# Designing a nanobody against bacterial ferritin

The target is a bacterial ferritin.

Target sequence: MAKLSTKMVEELNSQMGRELSAANQYLAMAIHLDERSLKELANFFYTQAEEERGHAMKFLHYVLQANEKPVIPAIPEPISNFESLEQIAEMGLAQEQEVTHCIHELVDLALSEKDHTTNHFLQWFVEEQLEEEATFTELLDVVRQSENLLLVEQYVFRQKPGADSGGE

Starting nanobody (both chains are numbered sequentially, without an antibody scheme): EVQLAESGGGLVEPGGSLRLSCAASGRISKIVFMGWGRQAPGKQRELVATITSSGSTNYVDSVKGRFTISRDNAKNTVYLQMNSLKPEDTAVYYCNAVYILPGVGLSESWGQGTQVTVSS

The predicted pose of the binder on its target:
């Protein structure tokens, strides 16, 4: 495998940190919902938290596979106070949109360095972010259309497991 | 490095009105929502009103019907119209914003606070 540039290693470590930060943020949202007995919504966010941790592990393993040392950056404290489910859904969508932007910047770096192996690795995330944004877009739409949190709970329950958030 | 600039606090008699404003500035890719919190002496800070980028509002029960939050998205500015003020509204009022900091993600900032005093 061609050696990763110093810049690429730094950016992959930063992205691992953003995935861990996203995991912690979804965990804080899950705790908030769990405290309010919104168990299906809480489980949705517990699951999202675990998926984001899995994303961080993919970056970690790739850096190791490339014979470089992963470095875990500082992870900020998540936002823990929320006033509404709409705010939570908007925050989730905005977070996924920023992750998508950062993944696309990594692809641009890989292309500029003719780093075909890293570009190939990143394509999994390019596709994954399409699904993540669709998931949160649909959740936000459902939340905005519903005045009844129990209906939102039923929607989320029907999306389990391996939920397909495609535009039905 | 987002800066929140608050104004509009002061001393008012019970039943009076005040209008707070807060402008957000700095390197922000998106503001998710803005709001106002308050902290009375010896108490924890509480959010009292929030407004999303789409205009959806949320209020704590103690201020519903008396306080109105509004937003000027073009100026990244939020306003709190406080009517029918009561002595229990006496607090330092803090501007709050939740936003996306580029390259980092979700972030939260609080302003320096503006004193509102409702004297009985």
């Amino acid at each position: 495998m061609a050696k990763l540039s110093t810049k690429m290693v730094e950016e992959l470590n930063s992205q691992m940190g953003r995935e861990l930060s996203a995991a912690n943020q979804y965990l804080a949202m899950a705790i908030h919902l769990d405290e309010r007995s919104l168990k299906e919504l809480a489980n949705f966010f517990y699951t999202q938290a675990e998926e984001e941790r899995g994303h961080a592990m993919k970056f970690l393993h790739y850096v190791l596979q490339a014979n470089e040392k992963p470095v875990i950056p500082a992870i900020p404290e998540p936002i823990s106070n929320f006033e509404s489910l709409e705010q939570i859904a908007e925050m989730g969508l905005a977070q996924e949109q920023e992750v998508t932007h950062c993944i696309h910047e990594l692809v641009d770096l890989a292309l500029s360095e003719k780093d075909h192996t890293t570009n190939h690795f990143l394509q999994w995330f390019v596709e994954e972010q399409l699904e993540e944004e669709a998931t949160f877009t649909e959740l936000l739409d459902v939340v905005r259309q519903s005045e009844n949190l129990l209906l939102v709970e039923q929607y989320v329950f029907r999306q389990k497991p391996g939920a397909d958030s495609g535009g039905e | 490095e987002v800066q929140l600039a608050e104004s509009g606090g002061g001393l008012v008699e019970p039943g009076g009105s005040l209008r707070l404003s807060c402008a957000a500035s700095g390197r922000i890719s998106k503001i998710v929502f803005m709001g106002w919190g308050r902290q009375a002496p010896g108490k924890q800070r509480e959010l009292v009103a929030t407004i999303t980028s789409s205009g959806s509002t949320n209020y704590v029960d103690s201020v519903k019907g008396r306080f109105t939050i509004s937003r000027d998205n073009a100026k990244n500015t939020v306003y709190l119209q406080m009517n029918s003020l009561k002595p229990e509204d006496t607090a330092v009022y803090y501007c709050n914003a939740v936003y996306i900091l580029p390259g980092v993600g979700l972030s939260e900032s609080w302003g320096q606070g503006t004193q509102v005093t409702v004297s009985s």

All structures here are computational predictions, and each effect comes from scoring the modelled interface rather than from an experiment.

## The CDR loops around the target's Glu86, Glu90 and Glu98

Step 1 is L101Y in CDR3, and it ranks about the same as the starting design, which remains the parent. Leu101 only grazes the target's Glu98, and Tyr101 does no more. The ring and hydroxyl apparently find nothing useful to engage.

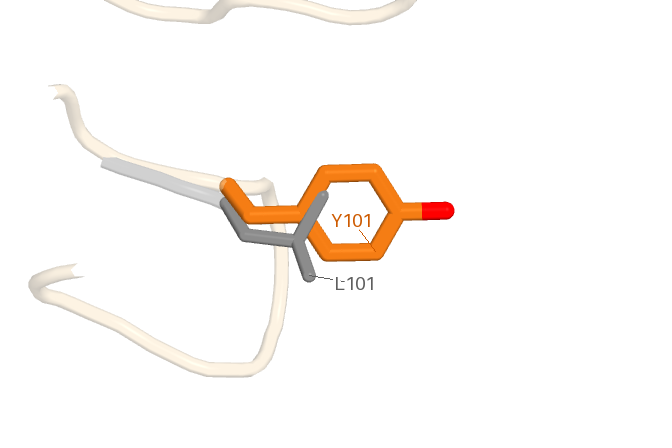
L101Y, with no target residue near enough to draw; close-ups show the old side chain in gray, the new one in orange and target residues in blue. Here and below, any dashes link polar atoms that lie close in one sampled model; some don't hold up in repeat predictions, and the text doesn't count them.

Step 2 makes S54G in CDR2, with no real change in predicted binding. Ser54 brushes the target's Glu86, Glu90 and Arg144, whereas glycine has no consistent contact. Those light touches seem to contribute little in this parent, which stays as it is.

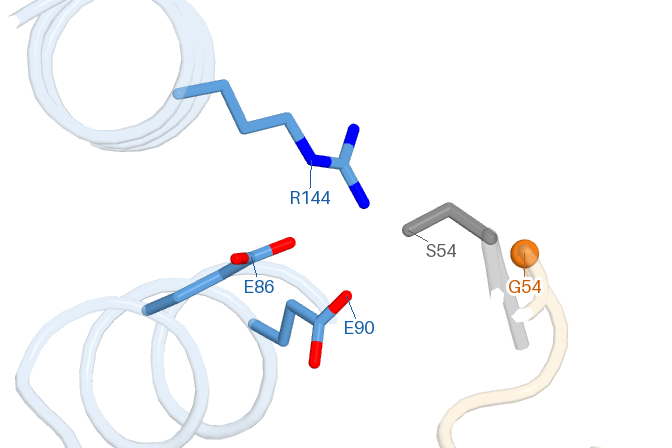
S54G, shown with the target's Glu86, Glu90 and Arg144.

Step 3 combines S56Y in CDR2 with I100L in CDR3, and the pair ranks far worse. In the parent, Ser56 hydrogen-bonds to the target's Glu86, while Ile100 rests against its Ala94 and Glu98. The variant cannot be placed reliably on ferritin, so there are no new contacts to interpret. This step alone cannot divide the blame, and both mutations are dropped.

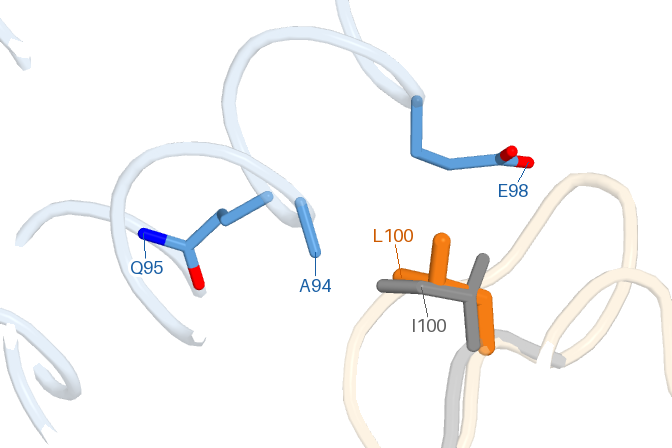
I100L, shown with the target's Ala94, Gln95 and Glu98.

Step 4 introduces S29D and F33W in CDR1, and the predicted effect is neutral. Asp29 gives up serine's faint contact with the target's Glu98, while Trp33 lies against its Gln87 and Met91 as phenylalanine did. In CDR2, Thr52 gains contact with the target's Glu86, and Ser53 gains a hydrogen bond to its Glu90. There seems to be room for the larger ring, but the pair brings no net benefit and is not kept.

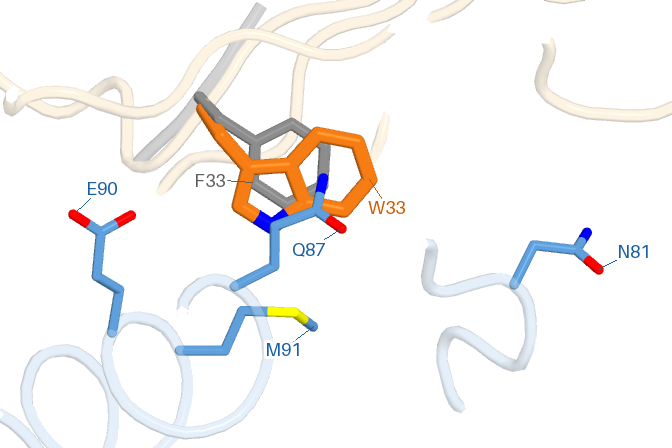
F33W, shown with the target's Asn81, Gln87, Glu90 and Met91.

## CDR3, and CDR2 beside the target's Glu83 and Glu86

In step 5, G105A in CDR3 gives a poorer predicted binder and is discarded. Gly105 skims the target's Glu98, and Ala105 skims its Ser21 and Gln95 instead. Such faint contacts do not explain the loss. Glycine can adopt backbone angles that are unfavorable for alanine, so the cost may lie in the shape of the loop.

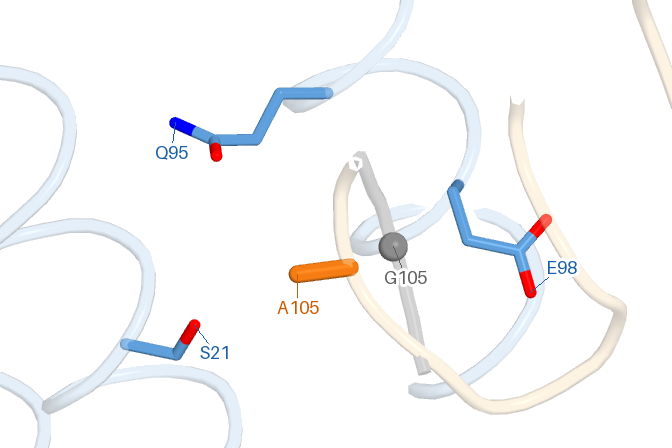
G105A, shown with the target's Ser21, Gln95 and Glu98.

Step 6 pairs S56A with V98L in CDR3, and the predicted effect is strongly negative. The parent's Ser56 bonds to the target's Glu86, and Val98 sits on its hydrophobic Ile79 and Met91. Alanine lacks the hydroxyl for that bond, and leucine branches farther from the backbone than valine. Either could matter, but no trustworthy binding arrangement emerges to show how. Neither mutation is kept.

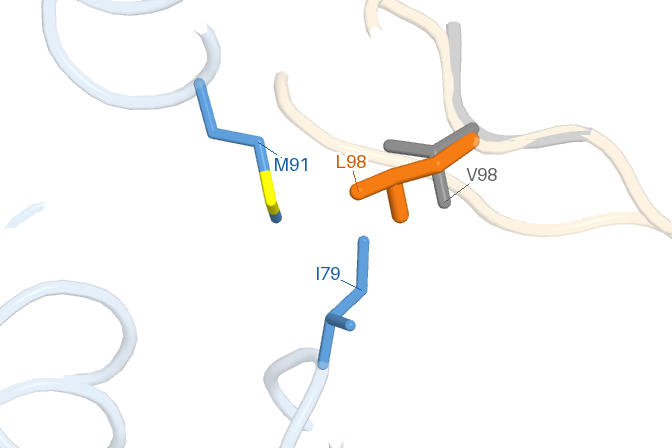
V98L, with the variant overlaid on the parent's pose beside the target's Ile79 and Met91.

Step 7 takes S56Y alone, and predicted binding is weaker. Tyr56 leans on the target's Glu86 and Arg144 but loses serine's hydrogen bond to Glu86. A hydroxyl close to the backbone probably suits this carboxylate better than one at the end of a ring, so Ser56 stays. The loss is smaller than in step 3, suggesting that I100L added to the damage there.

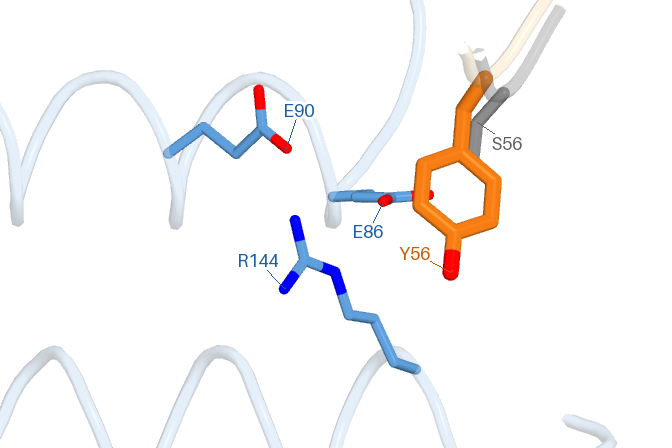
S56Y, shown with the target's Glu86, Glu90 and Arg144.

Step 8, N58K in CDR2, ranks level with the parent and is not adopted. Like Asn58, Lys58 lies against the target's Glu83 and hydrogen-bonds to its backbone. A positive charge beside a glutamate looks attractive, but no salt bridge appears, and lysine simply does the same job as asparagine.

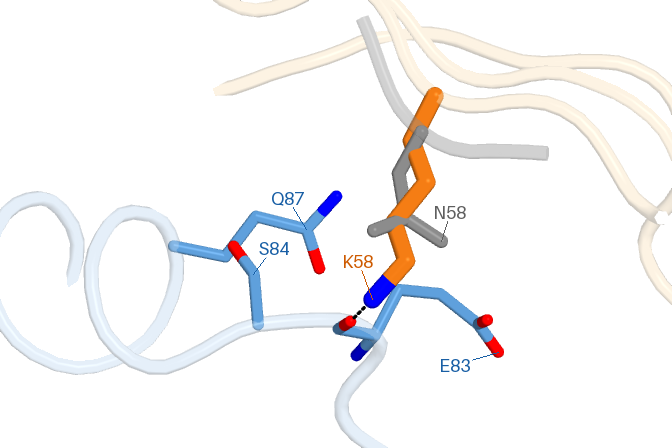
N58K, shown with the target's Glu83, Ser84 and Gln87.

## The target's Ile79, Met91 and their surroundings

Step 9 changes CDR3 with P102N and L106F, and the variant is expected to be a much weaker binder. Pro102 lightly touches the target's Glu98, while Asn102 lightly touches its Arg18. Phe106 keeps leucine's partners on the target: Gln25, Met91 and Gln95.

The losses appear elsewhere, as Val98 leaves the target's Ile79 and Met91, and Val32 in CDR1 leaves its Glu90. The bulkier ring may hold these neighbors off the surface, or removing proline may loosen the loop. The two mutations cannot be separated here, and both are rejected.

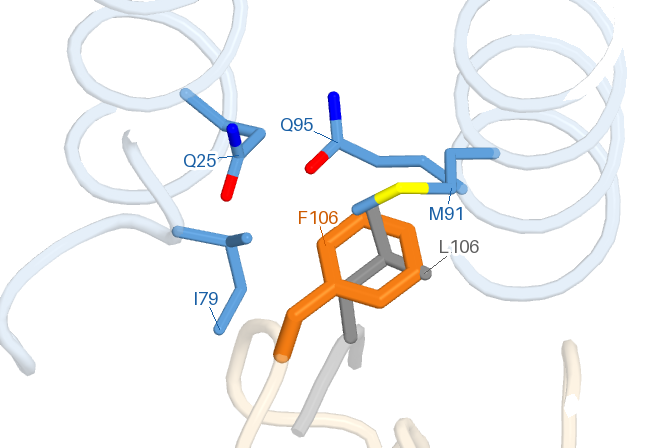
L106F, shown with the target's Gln25, Ile79, Met91 and Gln95.

With N58H in step 10, predicted binding is essentially unchanged, so Asn58 remains. Histidine preserves asparagine's packing and backbone hydrogen bond with the target's Glu83, adds a further hydrogen bond to that residue and reaches its Ser84. Extra contacts need not mean a better design, perhaps because new polar bonds largely replace bonds to water.

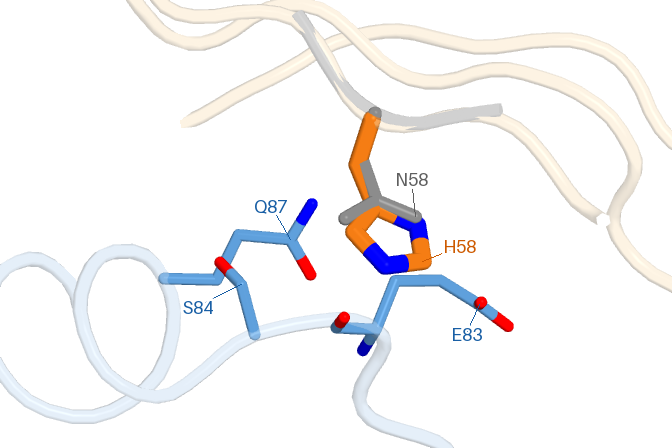
N58H, shown with the target's Glu83, Ser84 and Gln87.

Step 11 brings V98I and E108Q into CDR3, and the result ranks better, becoming the new parent. Ile98 covers the target's Ile79 and Met91, as valine did, and Gln108 keeps glutamate's contact with Ile79. Meanwhile, the binder's Phe33 loses its contact with Met91.

Since no partners are gained, any explanation is an inference. Isoleucine adds a carbon while keeping valine's branch next to the backbone, unlike the leucine of step 6, and may fill the hydrophobic patch more snugly. Glutamine removes a negative charge beside a nonpolar residue on an acidic surface. Either or both could account for the gain.

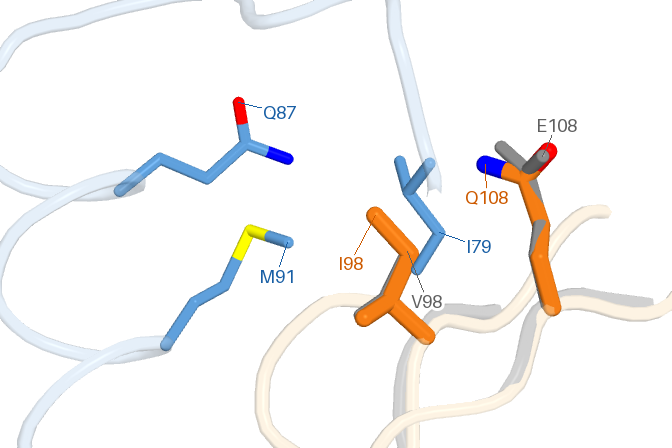
V98I and E108Q, shown with the target's Ile79, Gln87 and Met91.

Step 12 applies T52I in CDR2 and L106S in CDR3 to this new parent, yielding a poorer predicted binder. Thr52 rests on the target's Glu90, and Ile52 extends that contact to Glu86 and Gln87. Where Leu106 sat firmly on the target's Gln25, Met91 and Gln95, Ser106 only brushes them and Ile79. The binder's Ser29 gains a hydrogen bond to the target's Glu98. Lost packing at position 106 is a plausible cause, though it is not isolated, and both mutations are dropped.

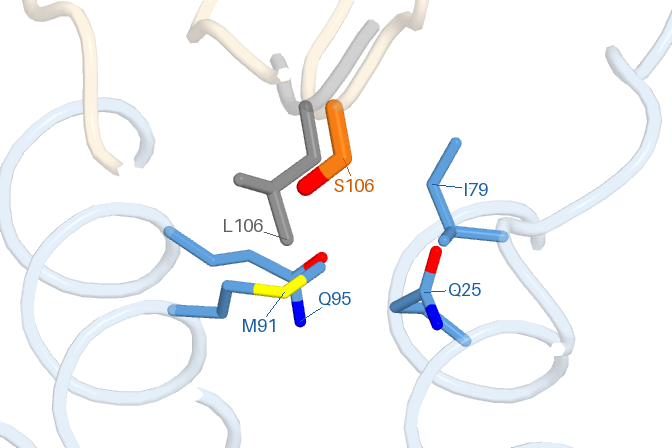
L106S, shown with the target's Gln25, Ile79, Met91 and Gln95.

Step 13 is I100V, and the ranking holds steady, leaving Ile100 in place. Valine meets the target's Ala94 and Glu98 just as isoleucine does, so the extra carbon seems dispensable. Both branch next to the backbone, which leucine in step 3 did not. That hints at a shape preference, although leucine was never tried alone.

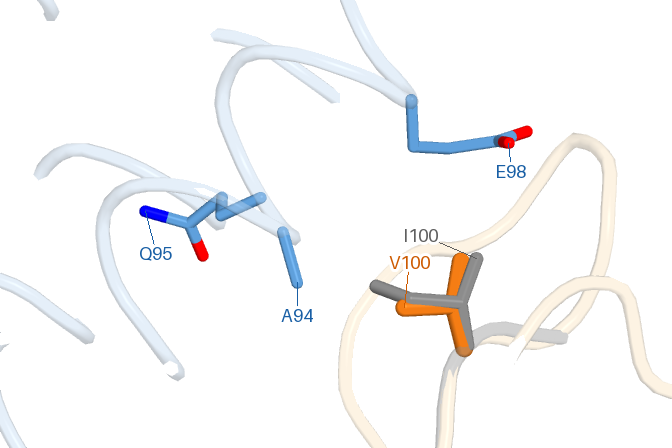
I100V, shown with the target's Ala94, Gln95 and Glu98.

## CDR2 along the target's Glu86, Gln87 and Glu90

Step 14 makes T52L, which is expected to be a stronger binder and becomes the parent. Threonine's contact with the target's Glu90 gives way to leucine packing against its Glu86 and Gln87. These residues have polar tips but hydrocarbon stems, which a longer nonpolar side chain may cover well. Ile52 reached them too in step 12, pointing further toward L106S as the problem there, although isoleucine and leucine need not be equivalent.

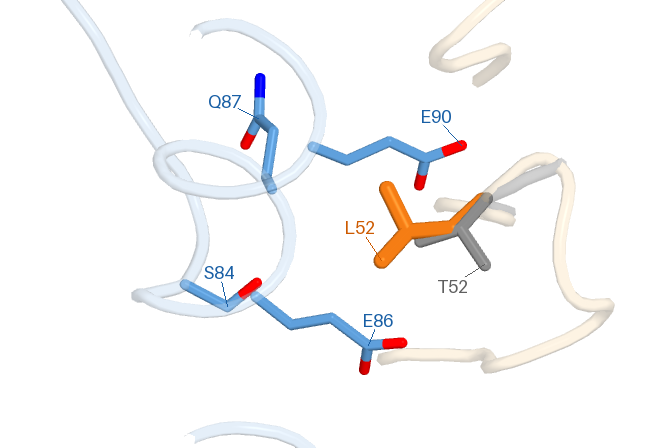
T52L, shown with the target's Ser84, Glu86, Gln87 and Glu90.

For S53T with S56T in step 15, the predicted effect is negligible, and neither is carried forward. In this parent, Ser53 hydrogen-bonds to the target's Glu90, which Thr53 only grazes. Thr56 retains serine's hydrogen bond to the target's Glu86. That fits the idea that position 56 favors a short side chain with a hydroxyl, which neither alanine nor tyrosine offers.

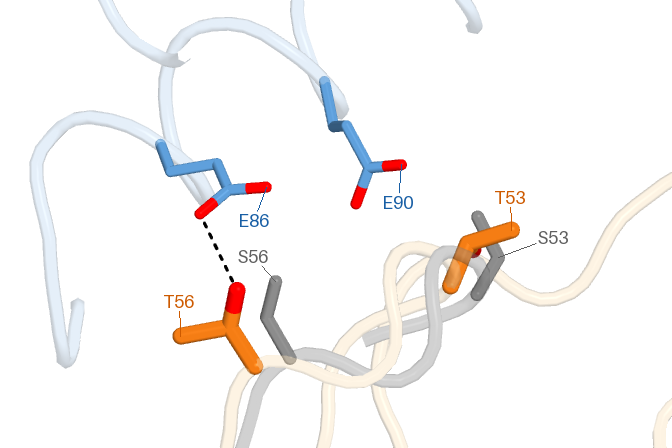
S56T and S53T, shown with the target's Glu86 and Glu90.

Step 16 combines S53T with S107F in CDR3 and ranks about even, so the parent stands. This time Thr53 keeps serine's hydrogen bond to the target's Glu90. With similar outcomes whether it is present or absent, that bond does not look decisive. Phe107, like Ser107, makes only glancing contact with the target's Ile79, so the ring seems poorly placed to use that hydrophobic surface.

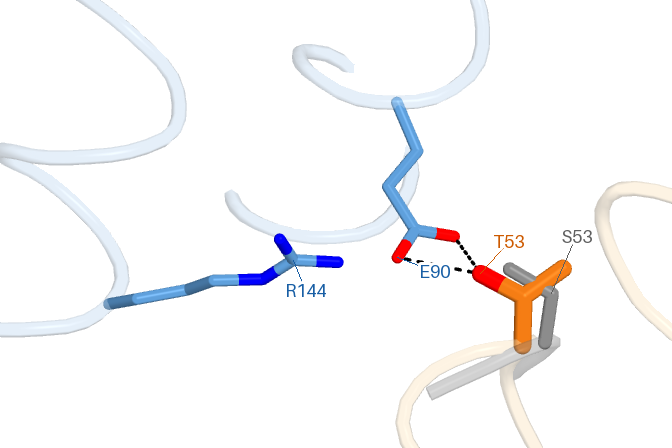
S53T, shown with the target's Glu90 and Arg144.

## What this ferritin surface favors

The best design overall is the one from step 14, carrying T52L, V98I and E108Q. It ranks better than the starting nanobody, and its interface is predicted with confidence.

Final sequence: EVQLAESGGGLVEPGGSLRLSCAASGRISKIVFMGWGRQAPGKQRELVATILSSGSTNYVDSVKGRFTISRDNAKNTVYLQMNSLKPEDTAVYYCNAIYILPGVGLSQSWGQGTQVTVSS

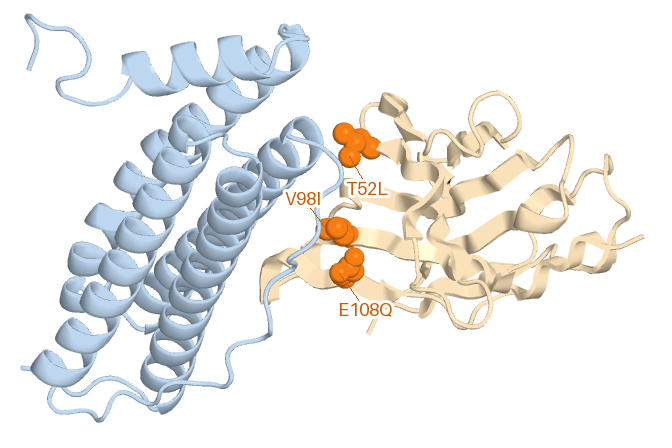
The final complex, with the target in pale blue, the binder in pale orange and side chains that differ from the start as orange spheres.

The predictions favor well-fitted aliphatic side chains along the target's helical face. The binder's Ile98 covers Ile79 and Met91, Leu106 meets Gln25, Met91 and Gln95, and isoleucine or valine at position 100 serves Ala94 and Glu98. Neutral Gln108 sits beside the target's Ile79, though its benefit cannot be separated from that of Ile98. The backbone of Gly103 hydrogen-bonds to the target's Arg18 and Glu98.

In CDR2, the predictions favor Leu52 against the target's Glu86 and Gln87, with serine or threonine at position 56 bonding to Glu86. The binder's Ser54 and Ser53 add bonds to Glu86 and Glu90, respectively, though both positions tolerated the changes tried. Completing the interface, Val32 rests on the target's Glu90 and Met91, Phe33 on its Glu83 and Gln87, and framework Leu47 on its Glu83.

The predictions argue against tyrosine at binder position 56 and alanine at 105. Alanine at 56, isoleucine at 52, leucine at 98 or 100, asparagine at 102, and phenylalanine or serine at 106 appeared only in pairs that ranked worse, so their individual costs are uncertain. Larger side chains at 58, 101 and 107 brought no predicted gain.